# Nanobody design against a bacterial Rap1a immunity protein

Target, a bacterial Rap1a immunity protein domain-containing protein: MQRLPISLAAVLFSLPASAFDTSTQMTGAGFSSACTRANESWIGFCNGYIQAAVDSVQKSDGICIPSGTTRTELVTLVEKAITGSDQLKALNANEAVHLVMRQSYPCP

Starting nanobody (VHH): EVQLLESGGGLVQPGGSLRLSCAASGFDGVILSMSWVRQAPGKGPEWVSGINIKSGRTYYADSVKGRFTISRDNSKNTLYLQMNSLRAEDTAVYYCAKTLITSTGVIIDYRGQGTLVTVSS

A model of the two together, with the target as the first chain:
Amino acid sequence: MQRLPISLAAVLFSLPASAFDTSTQMTGAGFSSACTRANESWIGFCNGYIQAAVDSVQKSDGICIPSGTTRTELVTLVEKAITGSDQLKALNANEAVHLVMRQSYPCP
Amino acid sequence: EVQLLESGGGLVQPGGSLRLSCAASGFDGVILSMSWVRQAPGKGPEWVSGINIKSGRTYYADSVKGRFTISRDNSKNTLYLQMNSLRAEDTAVYYCAKTLITSTGVIIDYRGQGTLVTVSS
């Protein structure tokens, strides 16, 4: 699968200031796996994760969710979009969720 | 299971018009954006136009703005590209693609097999 017009050729210098190992972060694939399980613990996880993602939306993110949009609508949209996309599955889960929300609810 | 099938390519003279179609199947209705991408002989791929499925918002590369129009028929799950005022530099294989449109670029999730457009006297 080919990405346009993004170049992946970047050189990064490792800085010692990071307190977090990125291996503890959830990918879109991890989110999709957790959110497609049927039991109530995983339903609660999905609702909580989406609520936290909504709460973290900043004005500069370009996400304008209409009042009256339910959490169930958001969970369903985001889960189906990520599950159906290898590209979203490869991203950090929060980034994938925000990308789906931005494309689905862009600001005027 | 997911299929994108392009059609409508062919030979046309400069200044002419073509309408490309893309039949999409195997999607359950959670496609965020669709795009047309073209690849000229010996060159890398170039994003041409995109449409956000939910909002209907359309996007165009500067090279085609004012000449090409992307549209979609929701009832038939079909994407179109109306190409007017065609030029020799529009000669390429045109691909329909399931995409994600981001602030830094366009990500291709899946693309079809392509349809050839040749613009030549």
């Amino acid at each position: 699968m080919q990405r346009l017009p993004i170049s992946l050729a970047a050189v990064l210098f490792s800085l010692p200031a990071s307190a977090f190992d990125t291996s503890t972060q959830m990918t879109g694939a991890g989110f999709s796996s957790a959110c497609t399980r049927a039991n109530e613990s995983w339903i609660g996880f999905c609702n909580g994760y989406i609520q936290a993602a909504v709460d973290s939306v900043q004005k500069s993110d370009g996400i304008c969710i209409p009042s009256g949009t339910t959490r169930t609508e958001l969970v369903t949209l985001v889960e189906k979009a990520i599950t159906g996309s290898d590209q979203l599955k490869a991203l950090n889960a929060n980034e994938a969720v925000h990308l789906v929300m931005r494309q689905s609810y862009p600001c005027p | 299971e997911v299929q994108l099938l392009e059609s409508g390519g062919g030979l046309v003279q400069p200044g002419g018009s073509l309408r490309l179609s893309c039949a999409a199947s195997g999607f359950d209705g959670v496609i965020l954006s669709m795009s047309w991408v073209r690849q000229a002989p010996g060159k890398g791929p170039e994003w041409v136009s995109g449409i956000n499925i939910k909002s209907g918002r359309t996007y165009y590369a500067d090279s085609v703005k004012g000449r090409f129009t992307i549209s979609r028929d929701n009832s038939k799950n079909t994407l179109y590209l109306q190409m007017n005022s065609l030029r020799a530099e529009d000669t390429a294989v045109y691909y329909c693609a399931k995409t994600l449109i981001t602030s830094t670029g366009v990500i291709i999730d899946y693309r079809g097999q392509g349809t050839l457009v040749t613009v030549s006297s």

The site covered two largely helical stretches of the target, around K80 to L88 and L99 to S104, and the loop carrying P106 and C107. The nanobody's CDR1 and CDR3 each spanned both stretches, while CDR2 met the end of the second and the loop beyond it. Residues are numbered sequentially along each chain, not by an antibody scheme.

All structures and binding outcomes here were computed, and none was measured. Each mutant was made from, and compared with, the best design so far, called the reference.

## 1. D109T

In CDR3, D109 lay against target S85 and Q87 and hydrogen-bonded to S85. Upon D109T, the complex was predicted to form far less readily, and the starting design remained the reference. The mutant could not be placed reliably on the target. Threonine, uncharged and branched close to the backbone, probably could not reproduce the carboxylate's hydrogen bonding.

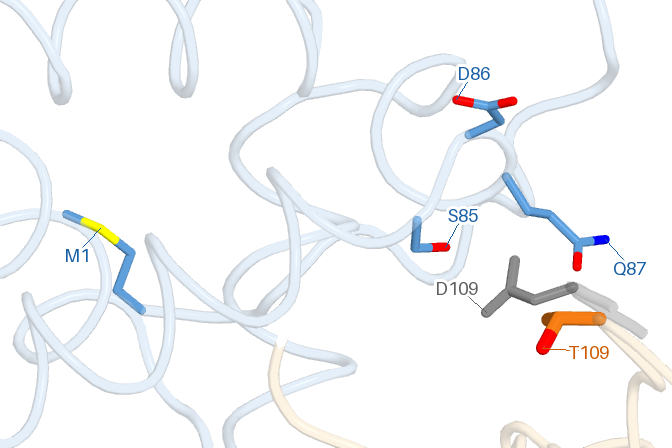
D109T with target M1, S85, D86 and Q87, showing the old side chain in gray, the new one in orange and target residues in blue. These views use one predicted model apiece and draw its polar contacts as dashes; the text goes by what most predictions agree on, which may be fewer bonds.

## 2. I101L

I101 of CDR3 used its backbone to hydrogen-bond with target Q103. I101L probably made no real difference to predicted binding and was not kept. The binder shifted but retained the bond, as might be expected of a contact made by the main chain.

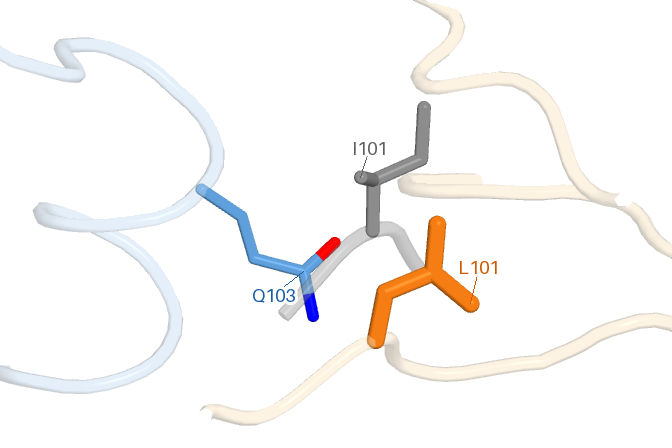
I101L beside target Q103.

## 3. D28W

D28, in CDR1, had no consistent contact with the target. With D28W, the binder was predicted to grip the target far worse, and the edit was dropped. No dependable binding mode emerged, and the contacts do not explain why. The bulky indole, or the loss of the charge, may have disturbed the loop or its approach.

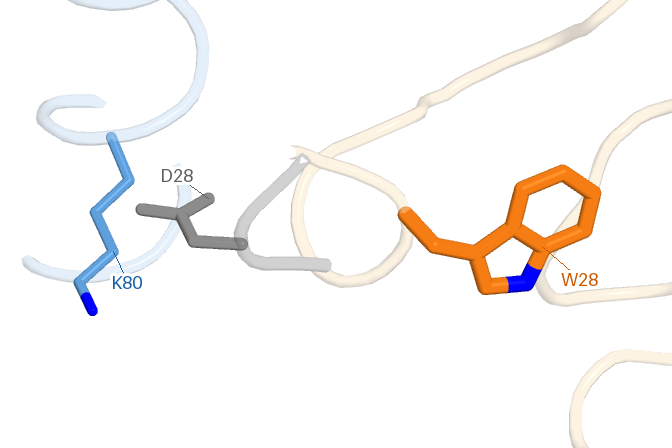
D28W laid onto the reference pose, with target K80.

## 4. L32Q

CDR1 residue L32 nestled against target A81, V100 and Q103. With L32Q, the binder's modelled hold on the target loosened greatly, so leucine stayed. The mutant's position on the target was uncertain. Leucine had bridged the helical stretches over a largely nonpolar patch, where a polar amide was probably costly to bury.

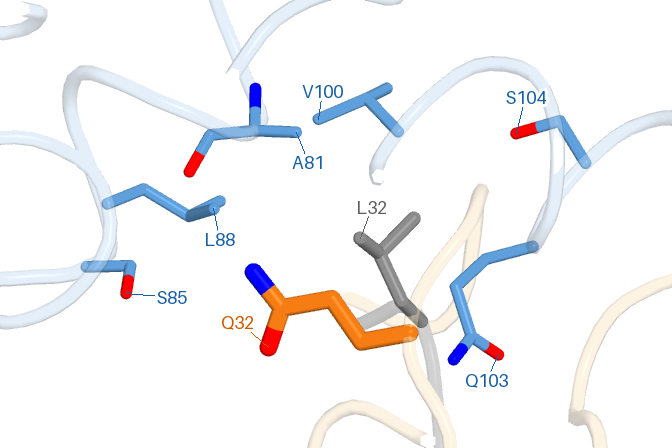
L32Q among target A81, S85, L88, V100, Q103 and S104.

## 5. T104G

The binder's T104, in CDR3, made no lasting contact with the target. Judged against the reference, T104G conferred essentially no change in predicted binding and was not adopted. Glycine found no regular partner either, suggesting that this side chain mattered little.

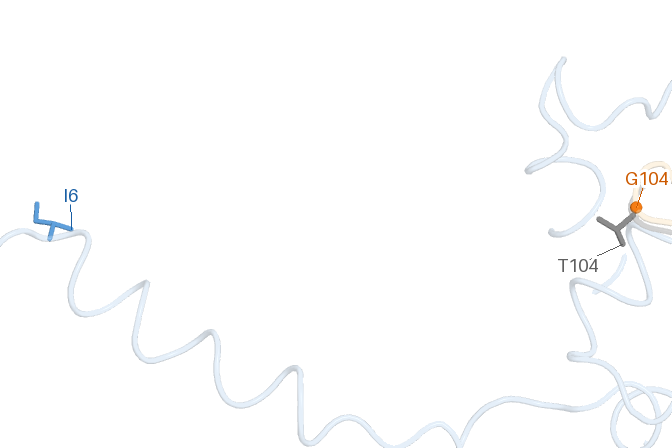
T104G with target I6.

## 6. D109L

This edit put leucine in place of the CDR3 aspartate that bonded to target S85 and touched Q87. For D109L, computed binding was far lower, and the reference stood. No convincing arrangement of the complex was found. Leucine resembles aspartate in outline but has no side-chain hydrogen bonding, so shape alone seemed insufficient here.

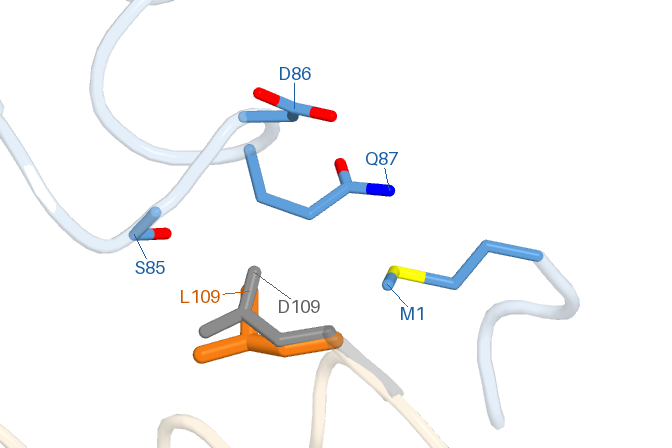
D109L overlaid on the reference pose, with target M1, S85, D86 and Q87.

## 7. V30I

V30 in CDR1 rested on target K80 and A81. Upon V30I, the complex was predicted to form about as readily, and valine was retained. Isoleucine touched target L77 and K80 in a shifted pose, while binder R57 lost its packing against target P106. The extra carbon apparently redistributed contacts without a net benefit.

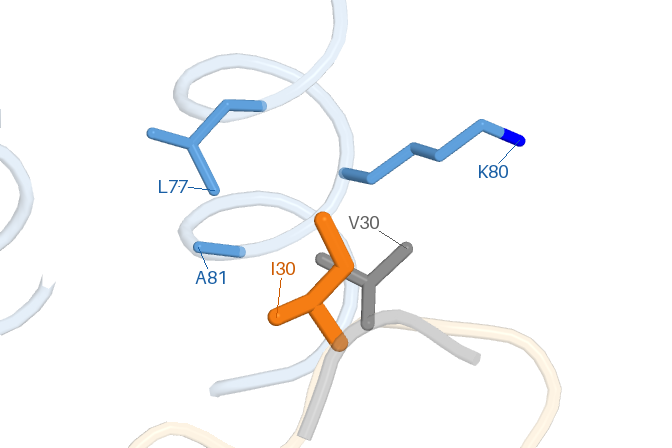
V30I next to target L77, K80 and A81.

## 8. T102L

T102 of CDR3 leaned on target L99. T102L probably left binding much the same, according to the prediction, and was not carried forward. Leucine met the same target residue, so a larger nonpolar side chain seemed to find nothing more to cover.

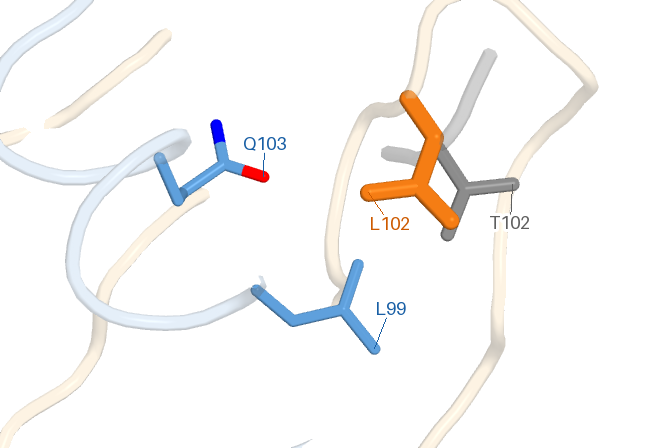
T102L with target L99 and Q103.

## 9. V30Y+I101F

Aromatic rings replaced CDR1's V30, which touched target K80 and A81, and CDR3's I101, whose backbone bonded to target Q103. With V30Y+I101F, the binder was expected to grip the target about the same, and neither edit was kept.

The pose moved, bringing Y30 against target T76, L77 and K80. F101 preserved the backbone bond and binder L32 gained its own to target Q103, but binder T102 came away from target L99. These gains and losses may have cancelled.

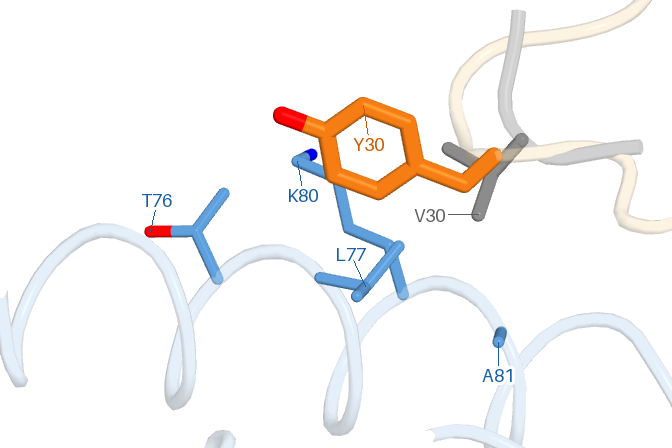
V30Y with target T76, L77, K80 and A81.

## 10. I101Y

Here tyrosine replaced I101, the CDR3 residue linked through its main chain to target Q103. With I101Y, the binder's predicted hold was practically unchanged, and isoleucine stayed. The link survived another shift in pose, although binder T102 again lost touch with target L99. Leucine, phenylalanine and tyrosine had all preserved the bond, suggesting that this position worked mainly through its backbone.

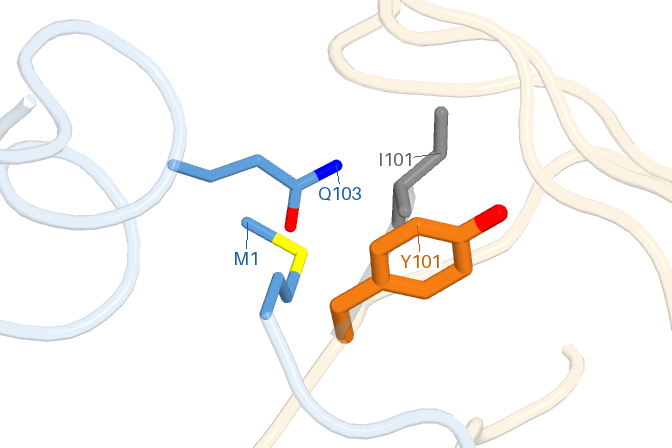
I101Y with target M1 and Q103.

## 11. K54A

K54 in CDR2 lay against target S104 and Y105. Judged against the reference, K54A conferred improved binding in the prediction, and this mutant became the new reference.

Alanine touched only target S104. Packing was also lost between binder L32 and target A81, and between binder R57 and target P106, so the contacts do not account for the gain. Possibly a long, charged lysine had been costly to immobilize and strip of water at this spot.

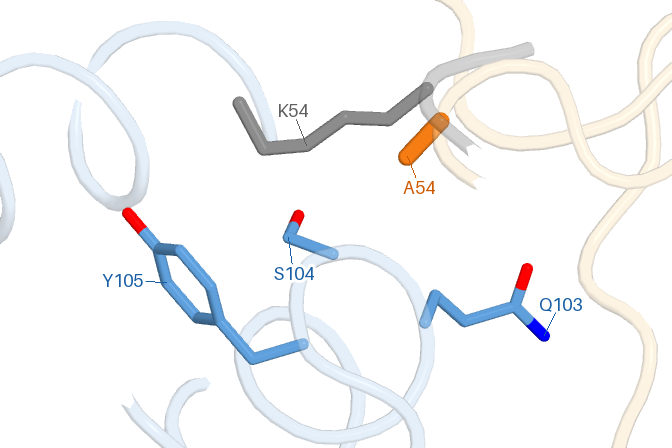
K54A near target Q103, S104 and Y105.

## 12. N52L+A54I

Both edits fell in CDR2, where N52 hydrogen-bonded to the backbone of target Q103 and A54 touched target S104. For N52L+A54I, predicted binding was higher, and both were carried into the reference.

L52 gave up the hydrogen bond and settled against target P106, while I54 reached target L77 as well as S104. Binder L32 regained target A81, binder S33 bonded to target Q103, and binder S55 joined the packing on target P106. Nonpolar side chains probably suited the proline ring and the nearby helical surface, but neither edit was tested alone, so the gain belonged to the pair.

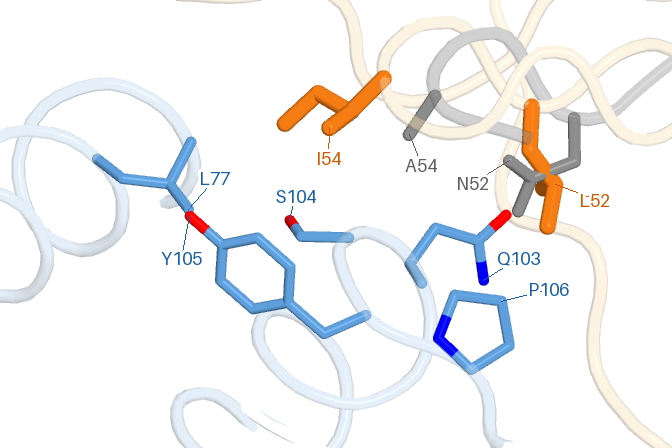
N52L+A54I with target L77, Q103, S104, Y105 and P106.

## 13. I107L

The binder's I107, in CDR3, sat against target Q87. Upon I107L, the complex was predicted to form more readily, and the mutant took over as the reference. Leucine touched the same glutamine, leaving the result unexplained by the contacts. Moving the branch point away from the backbone may have eased the fit.

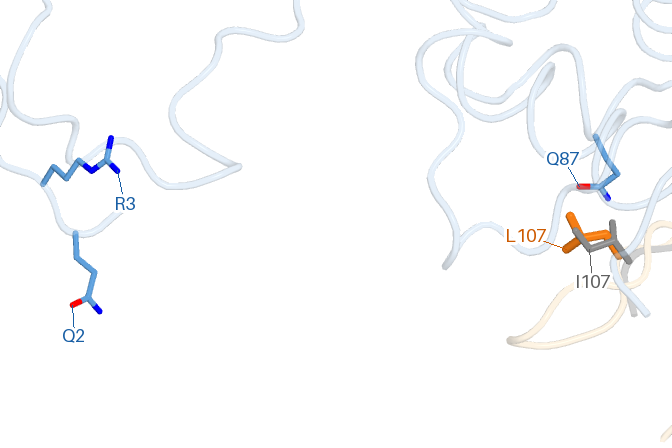
I107L with target Q2, R3 and Q87.

## 14. T102L

In the updated reference, CDR3's T102 still rested on target L99. T102L again probably made no difference to modelled binding, and threonine was retained. Leucine kept that contact, while the bond from binder S33 to target Q103 disappeared. Added nonpolar bulk thus seemed to offer no advantage in either background.

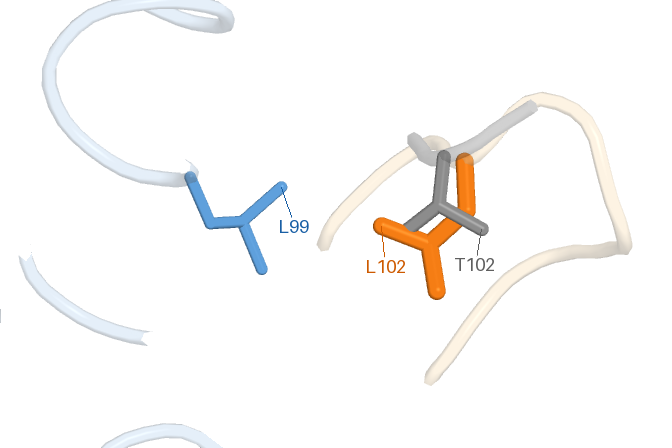
T102L beside target L99.

## 15. D109Y

By this stage, D109 in CDR3 hydrogen-bonded to target S85 and to the backbone of target Q87, and fitted against both residues. With D109Y, the binder gripped the target far worse in the prediction, and the edit was discarded. The mutant had no well-defined placement. The large ring probably could not fit where the compact carboxylate had made its bonds.

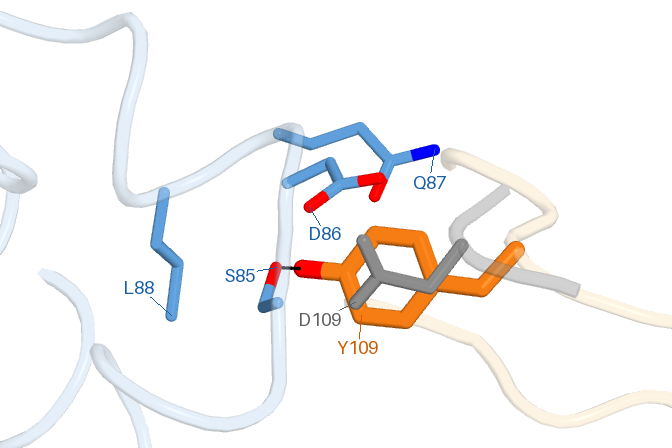
D109Y with target S85, D86, Q87 and L88.

## 16. T102F+D109H

This mutant changed two CDR3 residues: T102, which touched target L99, and D109, which bonded to target S85 and Q87. With T102F+D109H, the binder's computed hold loosened sharply, and neither edit was adopted.

F102 stayed on target L99. H109 still touched target S85 and Q87 and hydrogen-bonded to Q87, but lacked aspartate's bonds to S85 and the Q87 backbone. Binder I54 picked up target L77, a contact that came and went between designs. Meanwhile, binder S33 and I108 lost their bonds to target Q103 and Q87, respectively, and binder L100 parted from target L99. Loss of the aspartate would fit the other results at position 109, but the effects of these two edits were not separated.

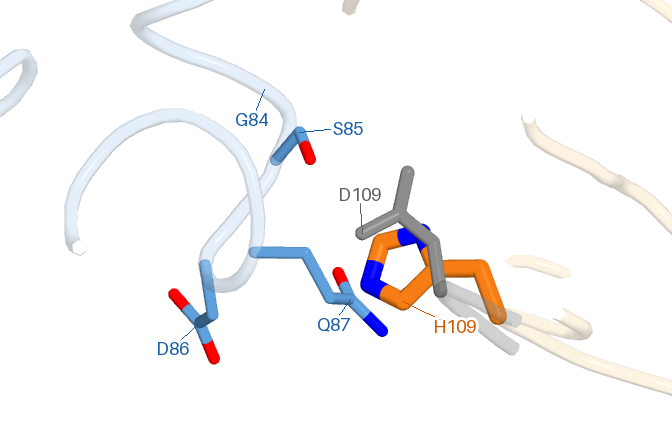
D109H with target G84, S85, D86 and Q87.

## 17. L107T

L107 of CDR3 lay against target Q87. Judged against the reference, L107T was predicted to confer diminished binding, so leucine stayed.

Threonine hydrogen-bonded to target Q87, which also gained a contact from binder L100 and a new bond from binder D109, and binder I54 reached target L77. However, D109 lost its bond to the Q87 backbone and its packing against target S85, and L100 left target L99. The new polar contacts apparently did not repay the loss of leucine's bulk and the rearrangement around it.

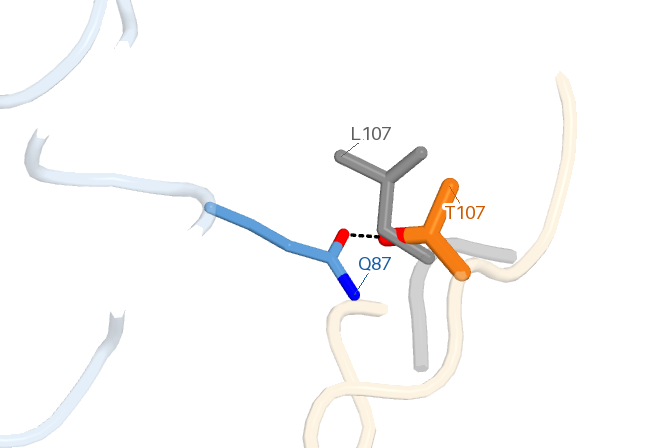
L107T beside target Q87.

## The final design

The best design was mutant 13, which differed from the start by N52L+K54I+I107L. It was predicted to bind far better than the starting nanobody, and its interface was modelled with confidence.

Final sequence: EVQLLESGGGLVQPGGSLRLSCAASGFDGVILSMSWVRQAPGKGPEWVSGILIISGRTYYADSVKGRFTISRDNSKNTLYLQMNSLRAEDTAVYYCAKTLITSTGVLIDYRGQGTLVTVSS

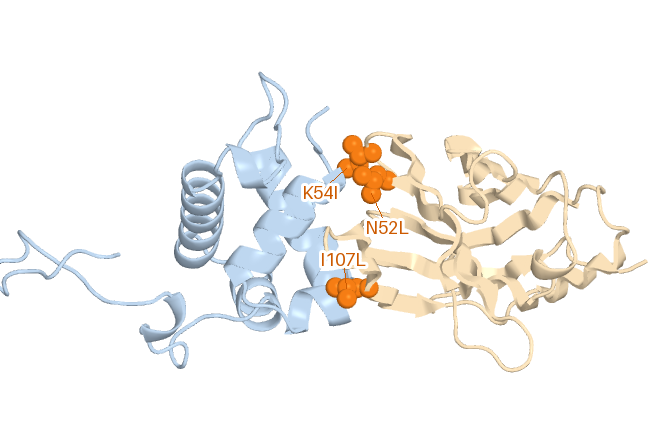
The whole final complex, with the target in pale blue, the binder in pale orange and the side chains that differ from the start as orange spheres.

## What this target wants from a binder

Around target G84 to Q87, the predictions favored precise hydrogen bonding from CDR3. Binder D109 bonded to target S85 and the Q87 backbone, and every mutant lacking it fared far worse. Nearby, binder K98 bonded to the backbone of target G84, and the binder's I108 backbone bonded to target Q87, though neither position was varied. At binder position 107, leucine was preferred to isoleucine or threonine.

Elsewhere, the predictions favored medium-sized nonpolar side chains: binder L32 against target A81, V100 and Q103, and the binder pair L52 and I54 against target P106 and S104. Binder L100, never edited, spanned target L88 and L99. Binder positions 30, 101, 102 and 104 tolerated the substitutions tried but gained nothing from them.

The predictions argued against replacing binder D109, putting a polar residue in place of binder L32 or L107, keeping lysine at position 54, or introducing tryptophan at position 28. An added hydrogen bond was no guarantee of better predicted binding when existing contacts were lost along with it.